# Designing a minibinder for a phosphotyrosine protein phosphatase domain

A phenylalanine on a target loop offers a hydrophobic foothold in a site rich in charged residues. The target is a phosphotyrosine protein phosphatase I domain-containing protein from Candidatus Saccharibacteria, and its designed partner is a helical minibinder of 84 residues.

Target sequence: MRILFVCEGNMMRSQMAEVFYNSLTNSSAATSAGATAETKDHISPRAIEVLDEVGIDGRNLRPKQATPAMVEQADRVVYFPSDFMPDYVKDSPKAELWDVVDPHYHREQGMDLVRTVRDDIRHKVAVLVSKT

Starting binder: SEEARRRKFVRSPVIREIAREILRRMGVTDEGFIEGLLEEFLEALFEFTERRAREGDPDPGGFSAQEMEEVAREVLAQNRLAAQ

Predicted starting complex, target first:
Amino acid sequence: MRILFVCEGNMMRSQMAEVFYNSLTNSSAATSAGATAETKDHISPRAIEVLDEVGIDGRNLRPKQATPAMVEQADRVVYFPSDFMPDYVKDSPKAELWDVVDPHYHREQGMDLVRTVRDDIRHKVAVLVSKT
Amino acid sequence: SEEARRRKFVRSPVIREIAREILRRMGVTDEGFIEGLLEEFLEALFEFTERRAREGDPDPGGFSAQEMEEVAREVLAQNRLAAQ
């Protein structure tokens, strides 16, 4: 089963979902993308930090722009809230929304929020894997 | 460089389509008028991102839709005055 995780920038939420899924399944079945990732050069340093805390080296992860072809190739799509999420993601019959806040828009809450988001995504991924 | 980043931003098909959708969402329905505004709007957005980077924002490249609408509103105001 191939799964695509999509967030706004592919800098944090969808990257974490990808690595947790692949780590838990010992596979490369998950990939990720961002609605506005085309102009992004790196993932969030905050994402690297919280992944380090759980033993995952995220330094080679890179933002990837979402495309219709990625959605077509996936068996399942999971997306996160974004004002810029394309209709080909949102309207896809493969798509499920995970309502996880984007820490970028809540920077004042610091690393505690990033860790909460990490743990929420890790839990959601574990549940997803248990059903498949 | 800044010039290379500017070209990548302003010429991005993804960013350009998002910018068009913001203008349509704000009630601009004439596609010719949208295309005439687009370069000015994208340049203004780019400058806002670059200012954030210079001020030390750790994630300078994210706009909310509301932030994009504010930039668009200023561009529209200047062009509505010129177009009267």

Every structure and outcome here is computed, with a prediction rather than an assay deciding each verdict. Each candidate mutates the best design so far and is compared with it.

## Candidate 1

Problem: Binder Gly61, in a loop, grazes target Lys40, while binder Glu67, in helix 4, has no steady partner on the target. Which way does predicted affinity move with G61Q/E67D?

Solution: Sharply upward, and both mutations are carried forward. Gln61 lies against target Lys40, Asp41 and His42, hydrogen bonding to Asp41 and, through its own backbone, to Lys40. Elsewhere, the binder gains packing at target Glu38 and Thr39 but loses backbone hydrogen bonds to Asp83 and Tyr105. Binder Asp67 makes no steady contact, so glutamine's reach and polar amide are the likelier cause, though neither mutation is tested alone.

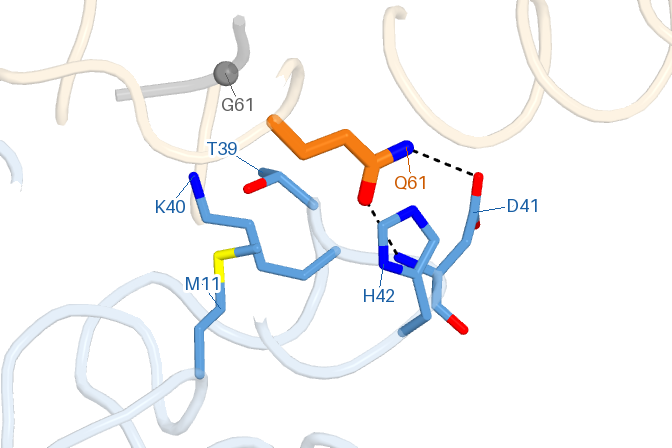
G61Q near target Lys40, Asp41 and His42, with the old side chain gray, the new one orange and target residues blue. Each close-up shows one of several predicted models, with close polar atoms joined by dashes; some don't hold up in repeat predictions, and the text doesn't count them.

## Candidate 2

Problem: Binder Glu2, in helix 1, lacks a lasting contact, whereas Gln61 bonds to target Lys40 and Asp41. With E2L/Q61G, would the modelled complex be more or less stable?

Solution: Less stable, so candidate 1 stays. Leu2 finds no partner, and Gly61 only brushes target Lys40. Losing the glutamine's hydrogen bonds probably explains the decline.

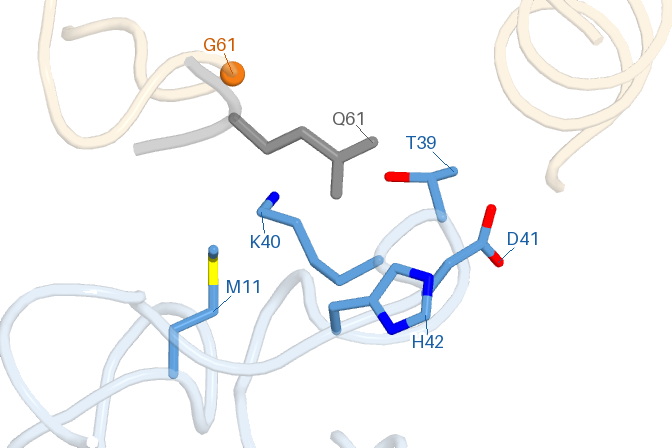
Q61G near target Lys40, Asp41 and His42.

## Candidate 3

Problem: Binder Pro13, in helix 2, skims target Glu38. The binder's loop residue Asp59 hydrogen bonds to target Ser44, His104 and Arg107 and forms a salt bridge with Arg46. Would P13R/D59F be worth keeping for binding?

Solution: No, predicted binding declines steeply. The binder cannot be placed reliably, so its new contacts are unknown. Phenylalanine cannot reproduce a carboxylate's polar bonds, a plausible cause, although P13R may contribute.

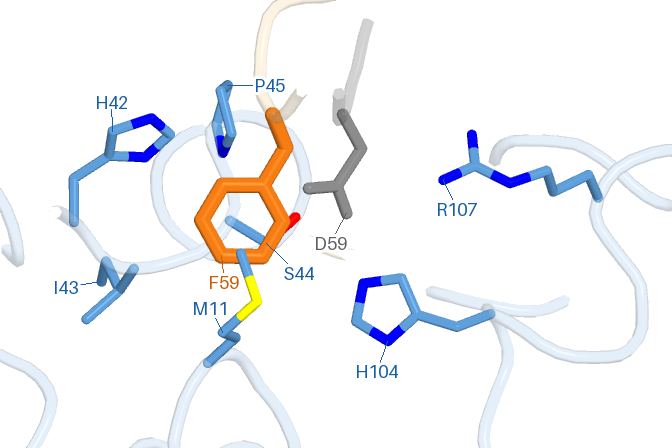
D59F, overlaid on the earlier pose, near target Ser44, His104 and Arg107.

## Candidate 4

Problem: Binder Arg25, in helix 2, forms a salt bridge with target Asp83. In the binder's loop, Phe63 lightly touches target Glu8, Thr39, Lys40 and Arg107. Is R25Q/F63I good or bad news for binding?

Solution: Bad news: predicted binding suffers greatly, and the pair is dropped. No trustworthy arrangement emerges. The lost charge, the lost aromatic ring or both could be responsible.

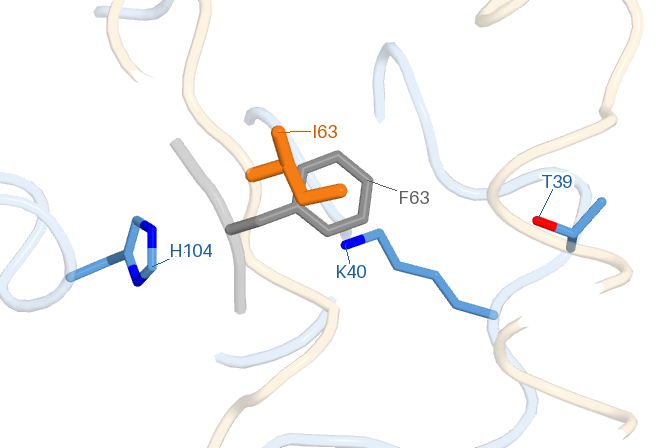
F63I near target Thr39, Lys40 and His104.

## Candidate 5

Problem: Binder Val14, in helix 2, rests against target Glu38 and Gln65, and its backbone hydrogen bonds to Glu38. Where does predicted affinity go with V14D?

Solution: Far downward, so valine stays. Asp14 still meets target Gln65, but it loses the backbone bond and brings a negative charge beside Glu38. Repulsion in place of nonpolar packing is the likely reason.

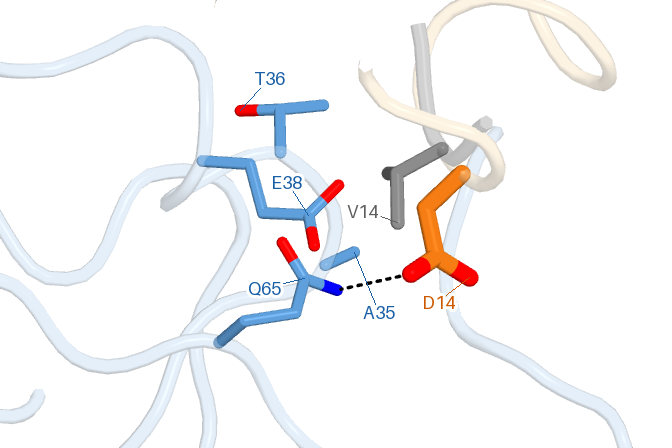
V14D near target Glu38 and Gln65.

## Candidate 6

Problem: Binder Asp59 engages target Ser44, Arg46, His104 and Arg107, while binder Met68, in helix 4, currently has no steady contact. Would D59L/M68R make the modelled complex more or less stable?

Solution: Much less stable, leaving candidate 1 in place. The binder's position becomes uncertain. Leucine is close to aspartate in shape but lacks its charge and side-chain hydrogen bonding, which may explain the loss. A cost from M68R cannot be excluded.

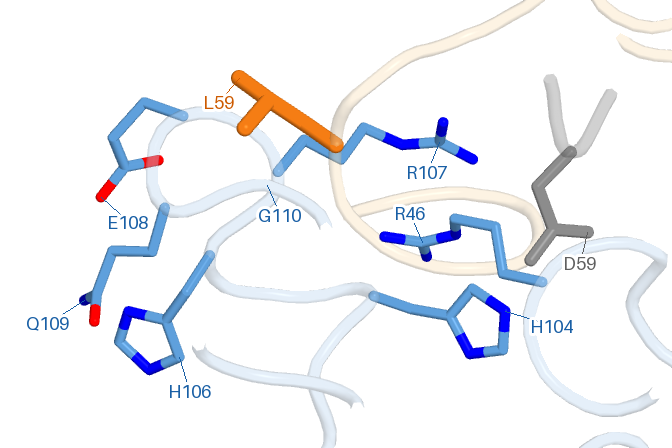
D59L, overlaid on the earlier pose, near target Arg46, His104 and Arg107.

## Candidate 7

Problem: The binder's loop residue Ser64 sits against target Tyr105. If S64T were adopted, would it be worth keeping?

Solution: Yes, predicted binding improves, making this the best design so far. Thr64 reaches target His104 as well as Tyr105, although binder Ala65 stops packing against that tyrosine. Threonine keeps the hydroxyl and adds a methyl group, which probably fits more snugly beside the rings.

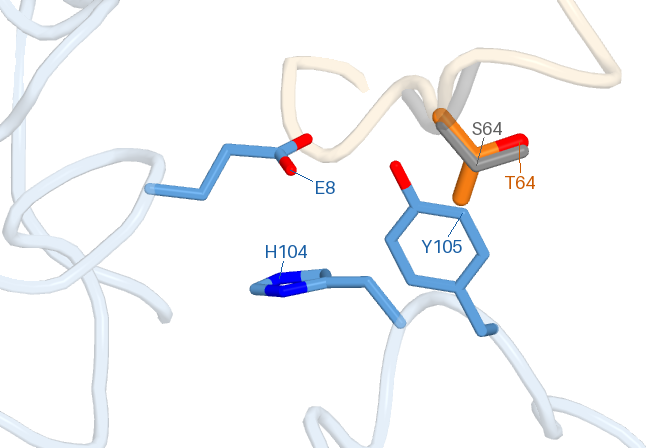
S64T near target His104 and Tyr105.

## Candidate 8

Problem: Binder Pro60, in the loop, has no persistent contact, and Gln66, in helix 4, leans on target Tyr105. What sort of news is P60A/Q66P for binding?

Solution: Good news: predicted binding rises, and both mutations are kept. Ala60 still lacks a partner, and Pro66 retains the contact with target Tyr105. The gains lie nearby: binder Pro58 meets target Pro45, and binder Asp59 packs against target Arg46 and bonds to its backbone. Proline restricts backbone shape, so either mutation might help the loop settle.

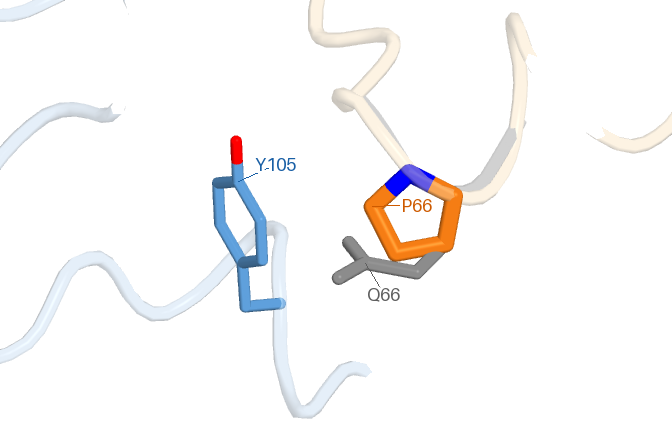
Q66P beside target Tyr105.

## Candidate 9

Problem: Binder Ile18, in helix 2, contacts target Thr36 and Phe84. In which direction does I18V move predicted affinity?

Solution: Nowhere much, so candidate 8 stays. The shorter Val18 keeps target Phe84 but loses Thr36, and binder Asp59 loses its bond to the backbone of target Arg46. Hydrophobic contact with the ring seems sufficient here.

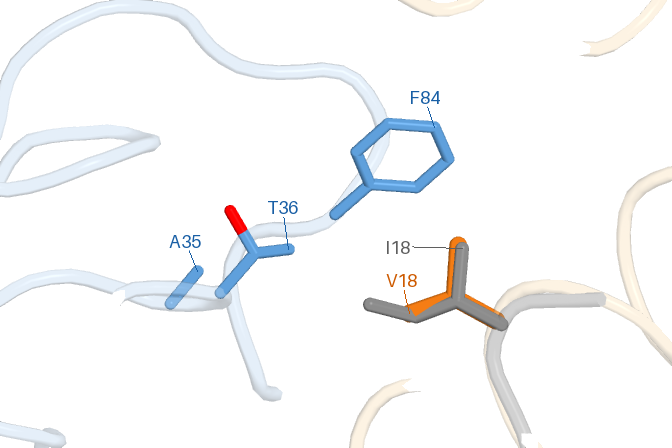
I18V near target Thr36 and Phe84.

## Candidate 10

Problem: Binder Pro13 grazes target Glu38, while binder Gln61 touches target Met11 and bonds to Lys40 and Asp41. With P13R/Q61G, would the modelled complex gain or lose stability?

Solution: It loses a great deal, and neither mutation is kept. There is no dependable structure to inspect. Removing the glutamine plausibly hurts, as in candidate 2, but replacing the rigid proline may add to the damage.

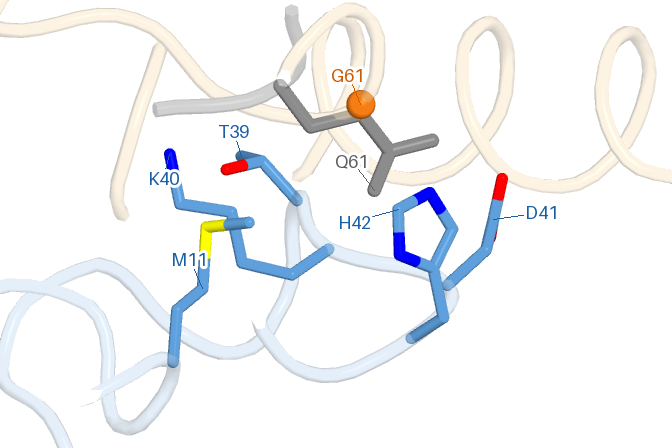
Q61G, overlaid on the earlier pose, near target Met11, Lys40 and Asp41.

## Candidate 11

Problem: Binder Phe63 now rests on target Thr39. Would F63N be worth adopting?

Solution: No, predicted binding falls heavily, and the binder has no convincing placement. The modest old contact does not explain so large an effect. With candidate 4, it suggests that the ring supports the loop's shape in a way that asparagine, and perhaps isoleucine, cannot.

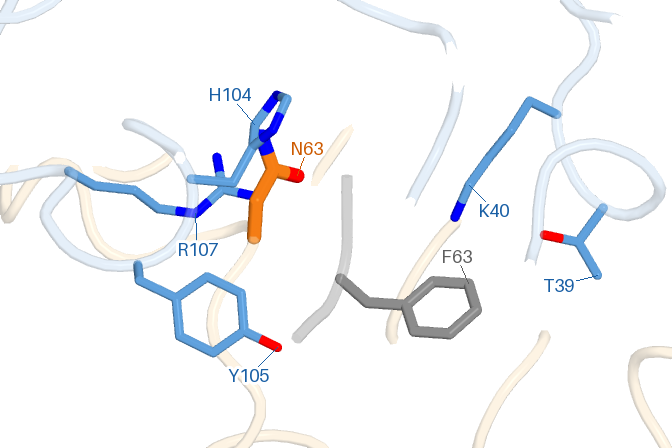
F63N, overlaid on the earlier pose, near target Thr39 and Lys40.

## Candidate 12

Problem: Binder Ile18 meets target Thr36 and Phe84, while binder Phe33, in helix 3, has no regular target contact. Is I18V/F33V good or bad news?

Solution: Neutral news: predicted binding barely changes, and candidate 8 stays. Val18 behaves as in candidate 9, and Val33 remains off the interface. Both positions apparently tolerate a smaller hydrophobic side chain.

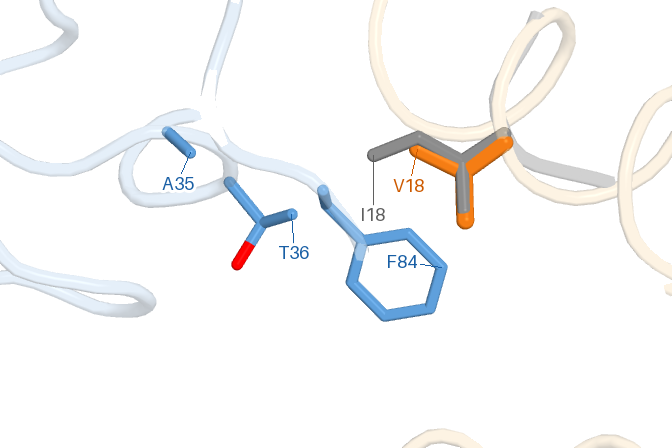
I18V near target Ala35, Thr36 and Phe84.

## Candidate 13

Problem: Binder Thr64 nestles against target His104 and Tyr105. Which way does predicted affinity move with T64S?

Solution: Steeply downward, so threonine stays. Ser64 keeps only target Tyr105. Farther off, binder Ser12 and Ile22 lose their packing against target Glu38 and Phe84, respectively, and binder Arg25 loses its salt bridge to target Asp83. The methyl group may therefore help seat the whole binder.

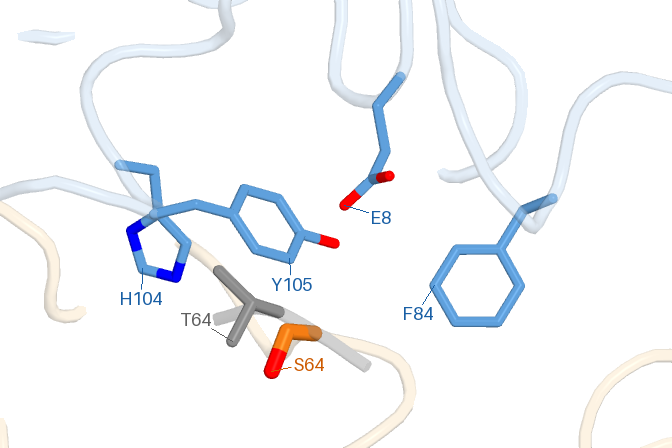
T64S near target Phe84, His104 and Tyr105.

## Candidate 14

Problem: Binder Asp59 hydrogen bonds to target Ser44, His104 and the Arg46 backbone, and its own backbone bonds to Arg107. Would D59F alone leave the modelled complex more or less stable?

Solution: Far less stable, so aspartate stays. The binder docks differently, with Phe59 on another patch that includes target Arg2, Ile3, Leu4 and Ala74. The bulky nonpolar ring probably cannot satisfy the original polar site.

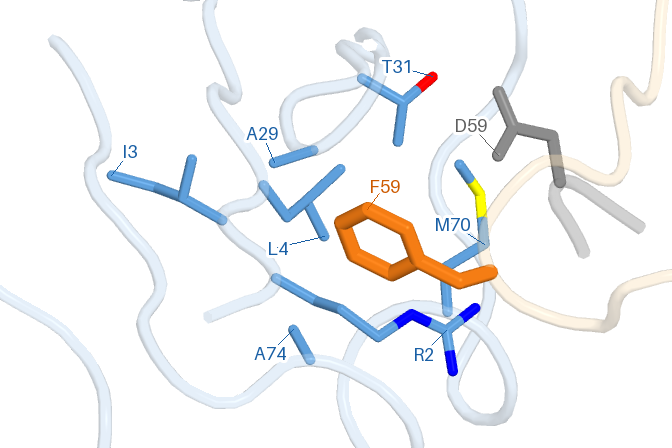
D59F, with the old binder overlaid on the new pose, near target Arg2, Ile3, Leu4 and Ala74.

## Candidate 15

Problem: Binder Lys8, in helix 1, brushes target Glu38, which the binder's loop residue Ser12 both touches and hydrogen bonds. Would K8I/S12E be worth keeping?

Solution: No, predicted binding declines sharply, with no reliable docking. Glu12 would plausibly repel target Glu38, and K8I removes a nearby positive charge, but their effects cannot be separated.

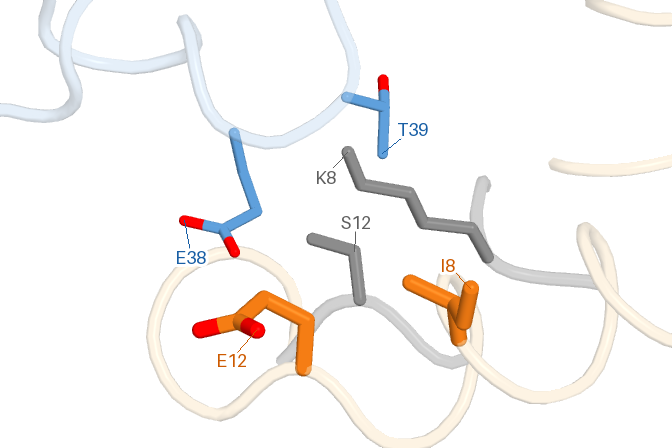
K8I/S12E near target Glu38 and Thr39.

## Candidate 16

Problem: Binder Ile15, in helix 2, lies against target Thr39, and binder Thr64 against target His104 and Tyr105. What news does I15S/T64Y bring for binding?

Solution: Bad news: predicted binding drops a long way, and candidate 8 stays. Ser15 hardly reaches target Thr39, while Tyr64 keeps the old partners and adds target Arg107. Other contacts shift both ways, with binder Asp59 losing its packing against target Ser44. Lost hydrophobic contact, crowding by tyrosine or both may outweigh the gains.

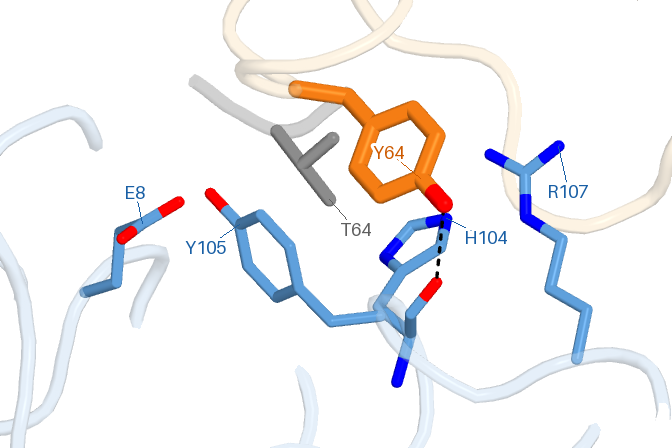
T64Y near target His104, Tyr105 and Arg107.

## Candidate 17

Problem: Binder Asp59 links target Ser44, Arg46, His104 and Arg107. Where does predicted affinity go with D59M?

Solution: Far downward, so the mutation is dropped. No credible binding arrangement is found. Even flexible methionine fares poorly, suggesting that the missing carboxylate is the problem it shares with phenylalanine and leucine.

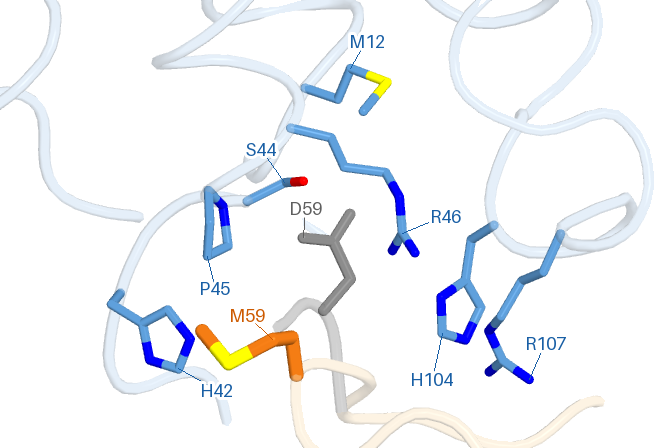
D59M near target Ser44, Arg46, His104 and Arg107.

## What the target wants

The best design overall is candidate 8, carrying P60A/G61Q/S64T/Q66P/E67D. Its interface is confidently modelled, and its predicted binding is far better than the starting binder's.

Final binder: SEEARRRKFVRSPVIREIAREILRRMGVTDEGFIEGLLEEFLEALFEFTERRAREGDPDAQGFTAPDMEEVAREVLAQNRLAAQ

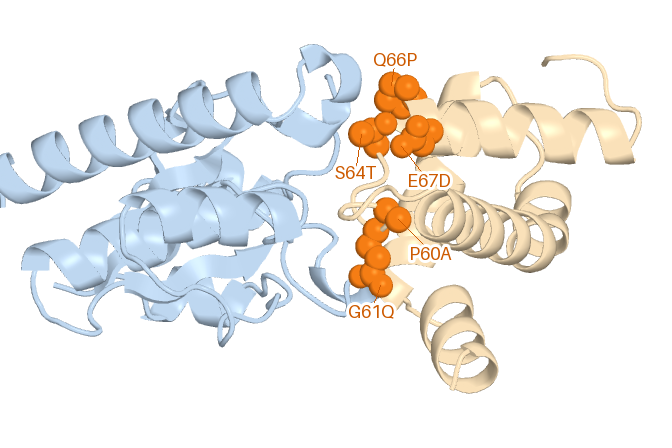
The final complex, with the target pale blue, the binder pale orange and side chains that differ from the start as orange spheres.

The predictions favor a binder loop that combines polar bonds with close packing. Position 59 calls for aspartate among target Ser44, Arg46 and His104, and position 61 appears to suit glutamine beside target Lys40 and Asp41. Phenylalanine is preferred at 63, against target Thr39, and threonine at 64, against target His104 and Tyr105. Binder Ala60 and Pro66 are supported only as a pair.

On the binder's helix 2, the predictions favor a nonpolar face: Val14 against target Glu38 and Gln65, Ile15 against target Thr39, and Ile22 with isoleucine or valine at 18 against target Phe84. They argue against acidic side chains near target Glu38 and, within the binder, against hydrophobic replacements for Asp59, removing the Phe63 ring, or trimming Gln61 or Thr64.